The surface this binder covers on the target, a DUF4440 domain-containing protein from Bacteroidota, is mostly the face of a β-sheet, greasy and aromatic with a few charges, bordered by a helix and a loop. The binder is a 70-residue minibinder. The structures and rankings below were all computed; nobody measured binding.

Target sequence: MNKILLTLCISFTLTTTHSSAQDATKNELYKTIAHMDSVMFDAFNRQDLETLKLVFASNLEFYNDGGGLSGYEETISNFKKMFEANKTSGLRRELLPGTLEVYPVPGFGAIEVGKHKFIHTENGKEEVGLLKFIQTWRYENGKWQATRVISLGH

On the sheet, the target offers Y63, Y103, V105, F108, I111, V113, I134, I150 and L152, with T136 and the charged E61 and R148 among them. Q22 and K26 lie on the helix, and P106 and G107 form the loop. Each trial changed the best design so far, called the parent.

Starting binder: MIIVDVYIEEDKLSEEKKEELREMFKEIVEEYKEKGLIEDEIDLLFRVEYNGEEYLLMFDHVDDWLESIQ

Computed backbone of the complex, before any changes:
């Protein structure tokens, strides 16, 4: 009976250590999740709350940078308030090119990891926040929905 | 964020072995919390190699993953 070999490492998150000789299935998953990322954040950038309601799973966990976990209903309510406040500020999210990594989670869906920035106005001054992020995506009944959104803001 | 590398040498997992893996993942999370290396289980990712495939899992994905791999 073979033993399970455990390698215990403490490491920084690095984005490019996986084998680039991956099969076409991994490449198609990357394209799919990159597309879903675009769907979600293009909706965010357009202040399209109805699309966000469809992309977020009903059991969404939204981890805020300032601490705290929001479920689906609170997250939708918070975005509604934010969009109403942002009519003149133009809050936007941009994915940093080349930083996106996608990993399969068989039986569930996928995890994406990357860097993005948020551009917004606060007190009349434009601010840019650059963050690492993780998002989890569930595939169910032909649909991808985000189940976890994590901003790694220190 | 901490990544723990897990290499599984078996080419097939019995239900007994899957249970052993489930407990191993749980014990790692508990140990890292106890040592103060993480505060929340979402701070820990498992990078698993099994049958030439690489997976990235949070602890609450382990059950779905184990049920779905061949």
């Amino acid at each position: 009976m073979n033993k399970i070999l455990l390698t215990l490492c403490i490491s920084f998150t690095l984005t490019t250590t996986h084998s680039s000789a991956q099969d076409a299935t991994k490449n198609e998953l990357y394209k799919t999740i990159a597309h879903m990322d675009s769907v979600m954040f293009d909706a965010f950038n357009r202040q399209d709350l109805e699309t966000l309601k469809l992309v977020f799973a009903s059991n969404l966990e939204f981890y805020n940078d300032g601490g705290g976990l929001s479920g689906y209903e609170e997250t939708i309510s918070n975005f509604k308030k934010m969009f109403e406040a942002n009519k003149t500020s133009g809050l936007r999210r941009e994915l940093l090119p080349g930083t996106l990594e996608v990993y399969p989670v068989p039986g569930f869906g996928a995890i994406e990891v990357g860097k993005h920035k948020f551009i917004h106005t606060e007190n009349g001054k434009e601010e840019v926040g650059l963050l690492k992020f993780i998002q989890t995506w569930r595939y169910e009944n032909g649909k991808w929905q985000a189940t976890r959104v994590i901003s790694l803001g220190h | 964020m901490i990544i723990v590398d897990v290499y599984i040498e078996e080419d097939k997992l019995s239900e007994e072995k899957k249970e052993e893996l489930r407990e191993m993942f749980k014990e790692i999370v508990e140990e890292y919390k106890e040592k103060g290396l993480i505060e929340d289980e979402i701070d820990l990712l498992f990078r698993v190699e099994y049958n030439g495939e690489e997976y990235l899992l949070m602890f609450d994905h382990v059950d779905d993953w184990l049920e779905s791999i061949q």

## Trial 1: D40Y+I42T+E54L

This trial made three substitutions in the binder: D40Y and I42T in a loop, and E54L on strand 3. Computed binding was about unchanged, so the starting design stayed the parent. Neither version had a pose the model trusted, so no contacts can be compared. The substitutions removed two acids and one greasy side chain, and any opposing effects cannot be separated.

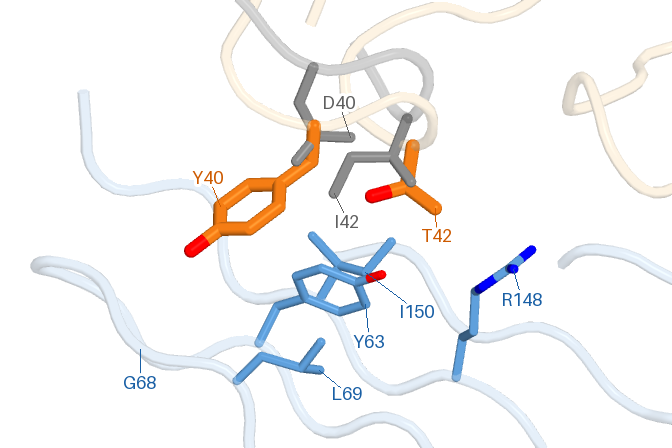
D40Y and I42T near the target's Y63, G68, L69, R148 and I150, with the old side chains gray, the new ones orange and the target's residues blue. These views use one predicted model apiece and draw its polar contacts as dashes; a bond that most other predictions lack is treated as absent in the text.

## Trial 2: Y7N+D64F

Y7N, on strand 1 of the binder, was paired with D64F on helix 2. The pair came out behind in the prediction, and the starting design was kept. D64F exchanged a charged side chain for a greasy aromatic one, while Y7N did roughly the reverse. With no reliable pose before or after, the contacts cannot say which change mattered.

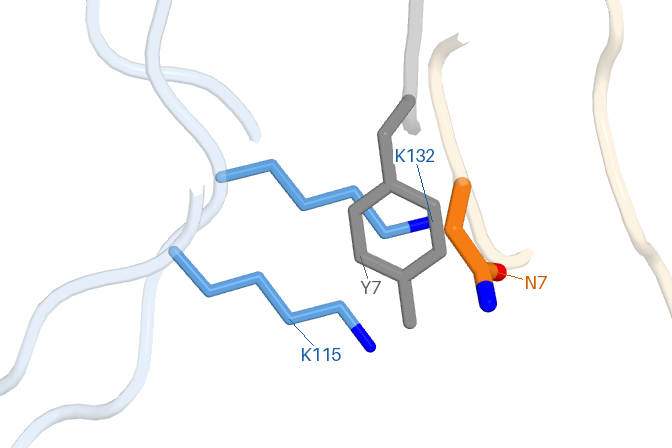
Y7N near the target's K115 and K132, with the old binder laid onto the new pose.

## Trial 3: Y7N+W65F

Y7N returned, this time with W65F on helix 2. Predicted affinity rose, and the double variant became the parent. It also had a confident pose, the first in the series. F65 packed against the target's P106, and its backbone hydrogen-bonded to the backbone of the same residue. N7 had no lasting contact with the target. A smaller aromatic ring may suit P106 better than tryptophan, but the two substitutions were not tested apart.

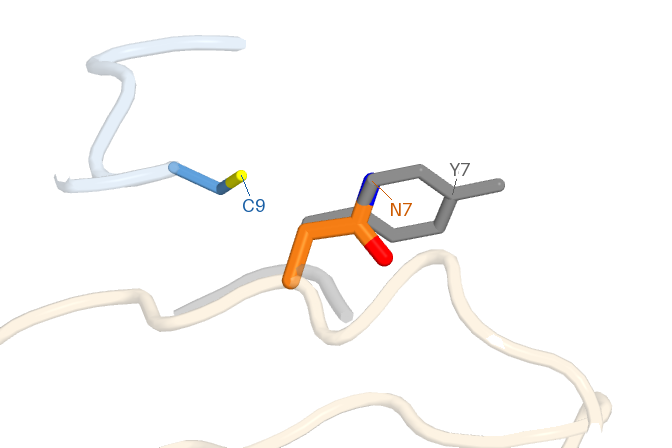
Y7N near the target's C9, with the old binder laid onto the new pose.

## Trial 4: E20P+M58I

E20P fell in helix 1 of the binder and M58I in the loop after strand 3. The variant came out behind in the prediction, and the parent was retained. M58 had been lying against the target's T136 and R148, whereas E20 had no steady contact. The variant's pose was not reliable, so the fate of those contacts is unknown. Proline tends to disrupt helices, which may have hurt the fold regardless of what isoleucine did.

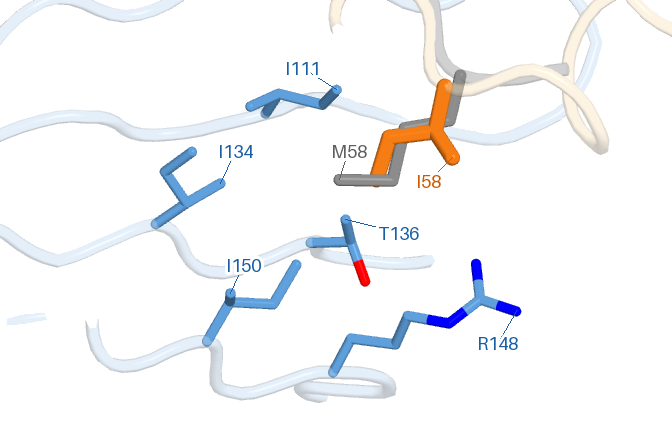
M58I near the target's I111, I134, T136, R148 and I150.

## Trial 5: I28K+E54Q+L57F

I28K was in helix 1, with E54Q and L57F on strand 3. Predicted affinity fell sharply, and the parent carried on. In the parent, E54 packed against the target's Y103 and L57 against V105, while I28 did not touch the target steadily. Phenylalanine is bulkier than leucine and may have crowded V105, but the confident pose was lost and three changes came together.

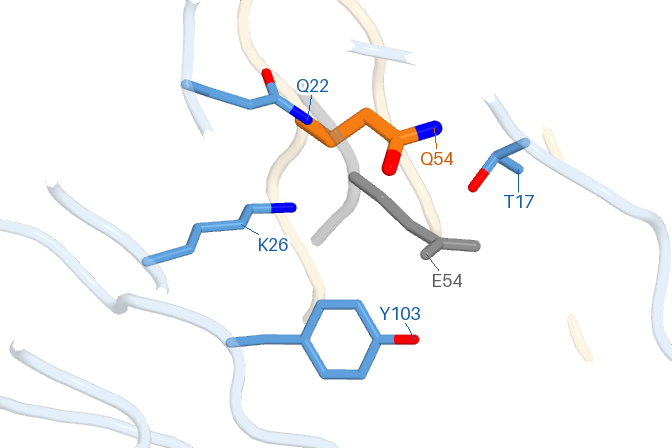
E54Q near the target's T17, Q22, K26 and Y103.

## Trial 6: D60K+F65K

Both substitutions, D60K and F65K, put lysine on helix 2. Computed binding went down by a wide margin, leaving the parent in place. D60 had formed a salt bridge with the target's R148, and F65 had packed on P106. Lysine at 60 would set positive charge against positive charge, a likely part of the loss. F65K also gave up an aromatic ring, so the blame cannot be divided.

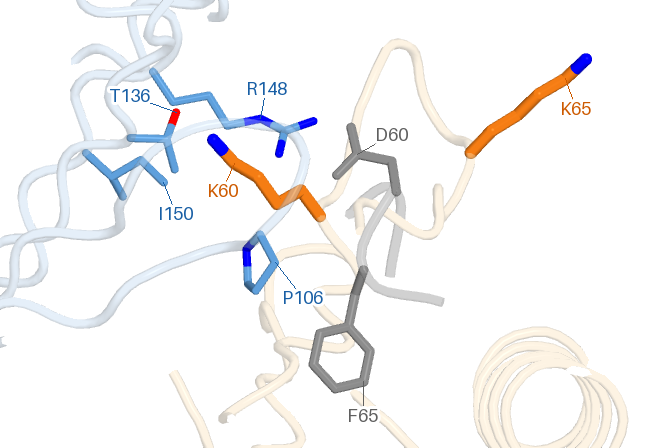
F65K and D60K near the target's P106, T136, R148 and I150, with the variant laid onto the earlier design's pose.

## Trial 7: I28Y+Y55F+L56F

I28Y changed helix 1, while Y55F and L56F changed neighboring residues on strand 3. The variant came out far behind in the prediction and was dropped. The parent's Y55 rested on the target's P104 and P106, and L56 on Y103. Y55F kept the ring and lost only a hydroxyl, so the added bulk of L56F or I28Y may have cost more. No trusted pose was left to check this.

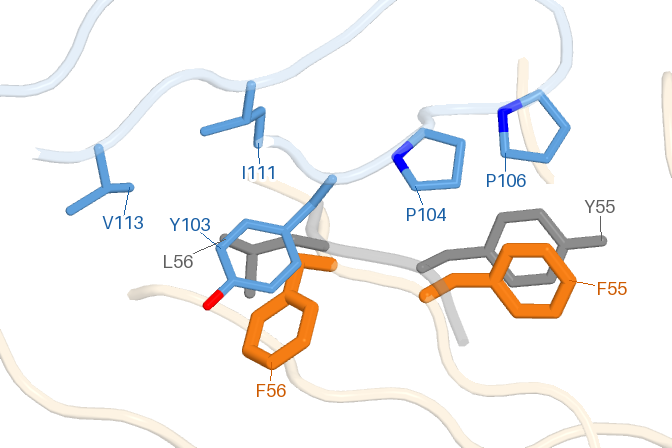
L56F and Y55F near the target's Y103, P104, P106, I111 and V113.

## Trial 8: I42A+E53R

I42A was in a binder loop and E53R on strand 3. Predicted affinity dropped steeply, and the parent stood. I42 had covered the target's Y63 and the side of R148, and E53 had packed on Q22 and hydrogen-bonded to it. Alanine offers much less greasy surface than isoleucine, which may explain some of the loss. E53R reversed a charge at the same time, and the variant had no reliable pose.

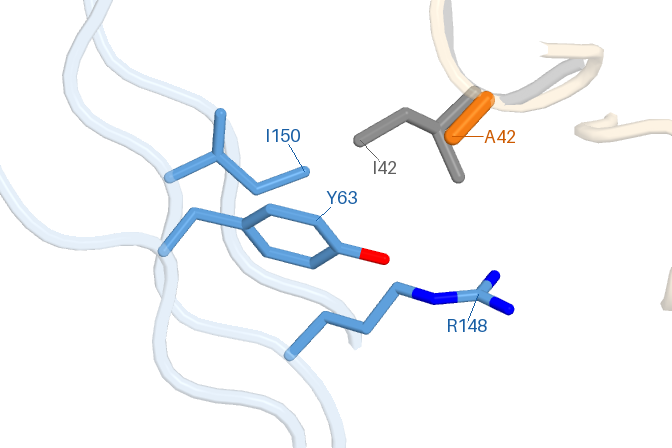
I42A near the target's Y63, R148 and I150, with the variant laid onto the earlier design's pose.

## Trial 9: N51T+L56F

L56F was tried again, now beside N51T in the loop before strand 3. Computed binding fell a long way, so the parent did not change. N51 had made only a glancing contact with the target's Q22, while L56 packed against Y103. The larger ring at 56 may be the costlier change, since this was its second large loss, though it had company both times.

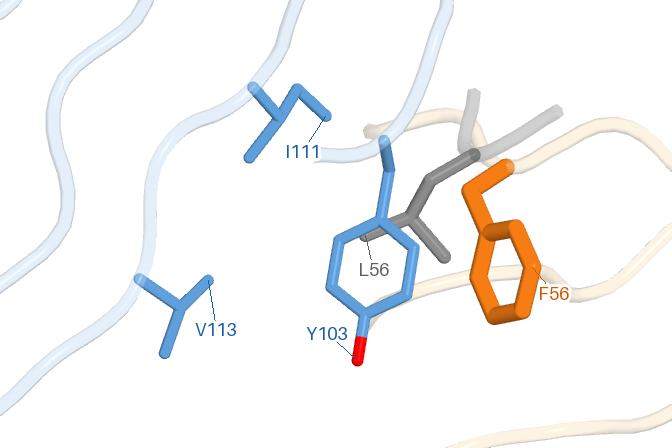
L56F near the target's Y103, I111 and V113.

## Trial 10: E53L+F65W

E53L removed an acid from strand 3, and F65W restored the starting design's tryptophan on helix 2. The pair came out behind in the prediction, and the parent was kept. E53 had hydrogen-bonded to the target's Q22, which leucine's side chain cannot do. That may have contributed, as may the larger ring facing P106. The variant lacked a confident pose to show either effect.

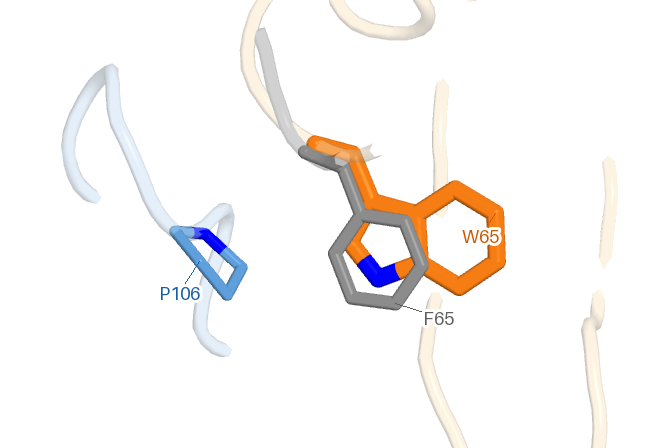
F65W near the target's P106.

## Trial 11: M58Q+D64H

M58Q changed the loop after strand 3, and D64H changed helix 2. Predicted affinity fell heavily, and the parent remained. M58 had packed on the target's T136 and R148, and D64 on G107 and F108. Glutamine is close to methionine in size but polar, so it probably suits the greasy surroundings less well. The effect of histidine at 64 cannot be separated from it.

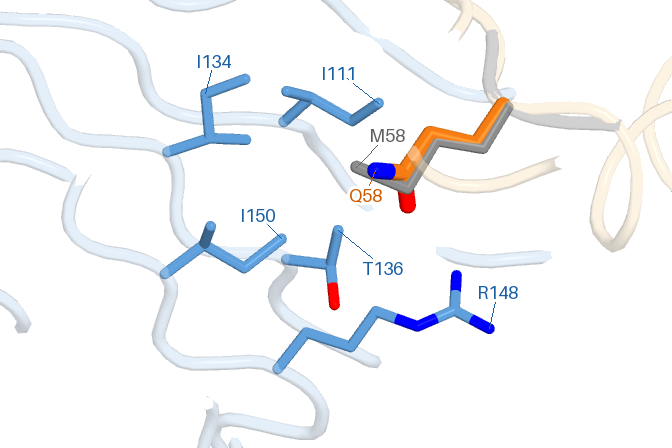
M58Q near the target's I111, I134, T136, R148 and I150, with the variant laid onto the earlier design's pose.

## Trial 12: N7Y+M24I+S68M

N7Y put back the original tyrosine on strand 1, M24I altered helix 1, and S68M altered helix 2. Computed binding went down, and the parent held its place. Only S68 had touched the target steadily, packing on P106 while its side chain hydrogen-bonded to the backbone of G107. Methionine's side chain cannot replace that hydrogen bond, a plausible reason for some of the loss.

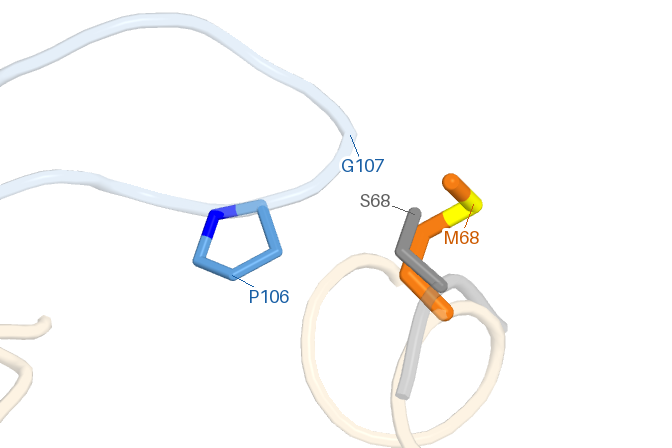
S68M near the target's P106 and G107.

## Trial 13: E9M+E54D

E9M sat in a binder loop and E54D on strand 3. The variant came out ahead in the prediction and became the new parent. M9 gained only a faint contact with the target's S11, and D54 touched Y103 and P104 more lightly than E54 had touched Y103. The whole pose shifted: L56 gained packing on I111, and H61 lost it. These contacts do not clearly explain the gain, and neither substitution can claim it alone.

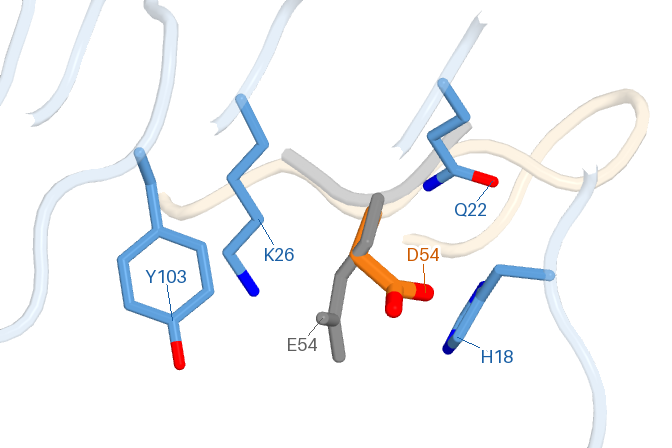
E54D near the target's H18, Q22, K26 and Y103.

## Trial 14: M1A+D5E+M24F

M1A was at the start of the binder, D5E on strand 1 and M24F in helix 1. Predicted affinity fell far, and the parent was unchanged. M1 had packed on the target's I134 and L152; A1 only brushed S11, H35 and V39. E5 gained a backbone hydrogen bond with T7, and F24 met L6 where M24 had met I4. The binder now sat differently. Losing methionine's greasy bulk may have weakened the original placement, though three changes were involved.

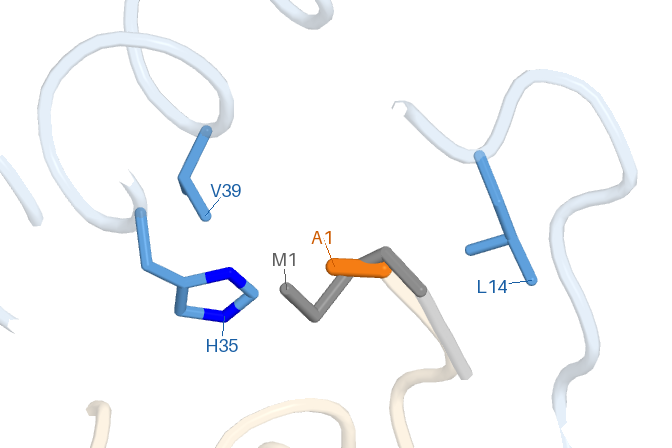
M1A near the target's L14, H35 and V39, with the old binder laid onto the new pose.

## Trial 15: M58F+D64F

M58F and D64F placed two phenylalanines, one in the loop after strand 3 and one on helix 2. The variant came out far behind in the prediction, and the parent, with M9, was kept. M58 had packed on the target's T136 and R148, and D64 on G107. Both new rings should suit a greasy surface, so the contacts offer no explanation, and the pose was not reliable.

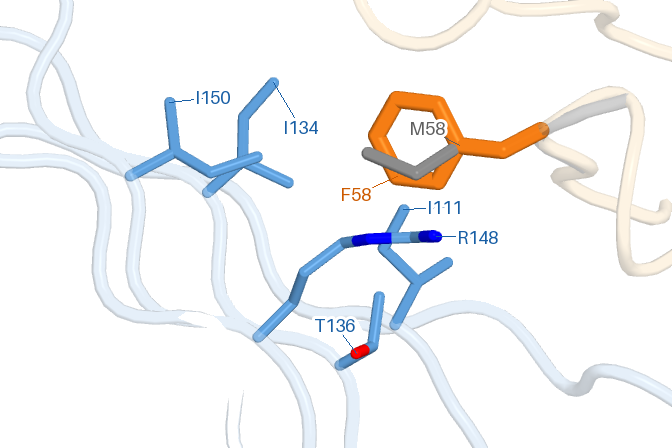
M58F near the target's I111, I134, T136, R148 and I150, with the variant laid onto the earlier design's pose.

## Trial 16: M9E+M58F+D64F

The same two phenylalanines came back, now with M9E restoring the original loop glutamate. Predicted affinity rose by a large margin, and this variant became the parent. F58 packed on the target's I111, I134, T136, R148 and I150, a broader patch than M58 had reached, and F64 covered G107 and F108. Greasy aromatic rings plausibly suit this surface. Yet only residue 9 differed from trial 15, and E9 had no steady target contact, so its decisive role is unexplained.

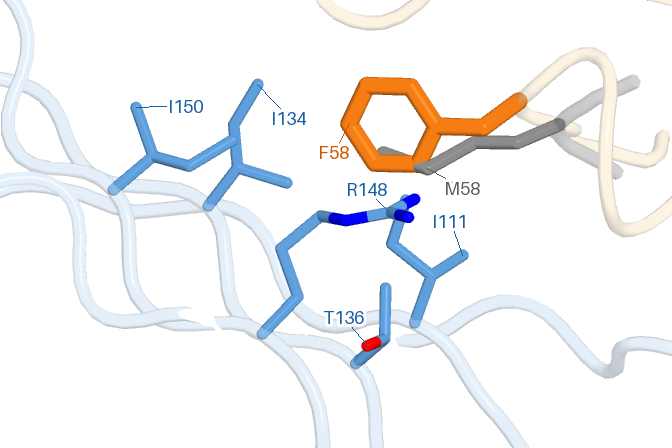
M58F near the target's I111, I134, T136, R148 and I150.

The trial 16 design was the best overall, far ahead of the start in the prediction. It carried Y7N, E54D, M58F, D64F and W65F.

Final binder: MIIVDVNIEEDKLSEEKKEELREMFKEIVEEYKEKGLIEDEIDLLFRVEYNGEDYLLFFDHVDFFLESIQ

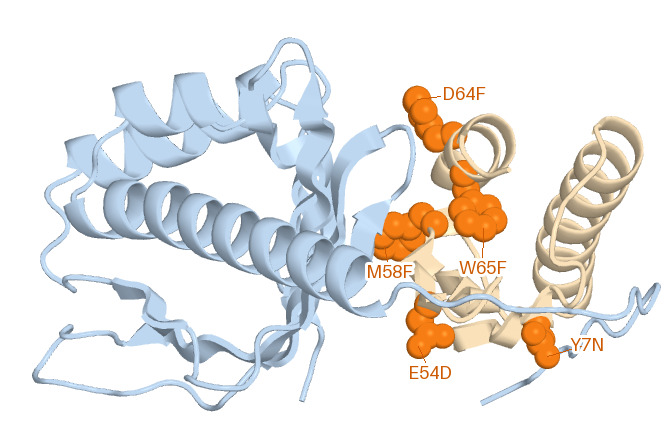
The whole final complex, with the target pale blue, the binder pale orange and the side chains that differ from the start as orange spheres.

## What this target wants from a binder

The predictions favored a greasy core with a few well-placed polar contacts. At binder position 58, phenylalanine spread across I111, I134 and I150, while isoleucine and glutamine appeared only in losing pairs. Phenylalanine at 64 covered G107 and F108, but its record was mixed: it won only alongside F58 and E9. At 65, phenylalanine against P106 looked preferable to tryptophan or lysine, though never in isolation.

Leucines at 56 and 57 faced Y103, I111 and V105, and phenylalanine in either place came only with large predicted losses. I42 on Y63, Y55 on the prolines and M1 on I134 also seemed worth keeping.

Among polar positions, D60 paired with R148, so an acid is favored there and lysine is best avoided. S68 hydrogen-bonded to G107's backbone, which favors a small polar side chain. E53 is a more tentative choice: its contact with Q22 was seen in earlier poses but not among the final design's main contacts. Position 54 stays open, since aspartate won only in company.

The broadest lesson is that the value of a contact depended on the rest of the design. The two phenylalanines failed with M9 and succeeded with E9, so the predictions favor retesting a promising pair in a second background before giving it up.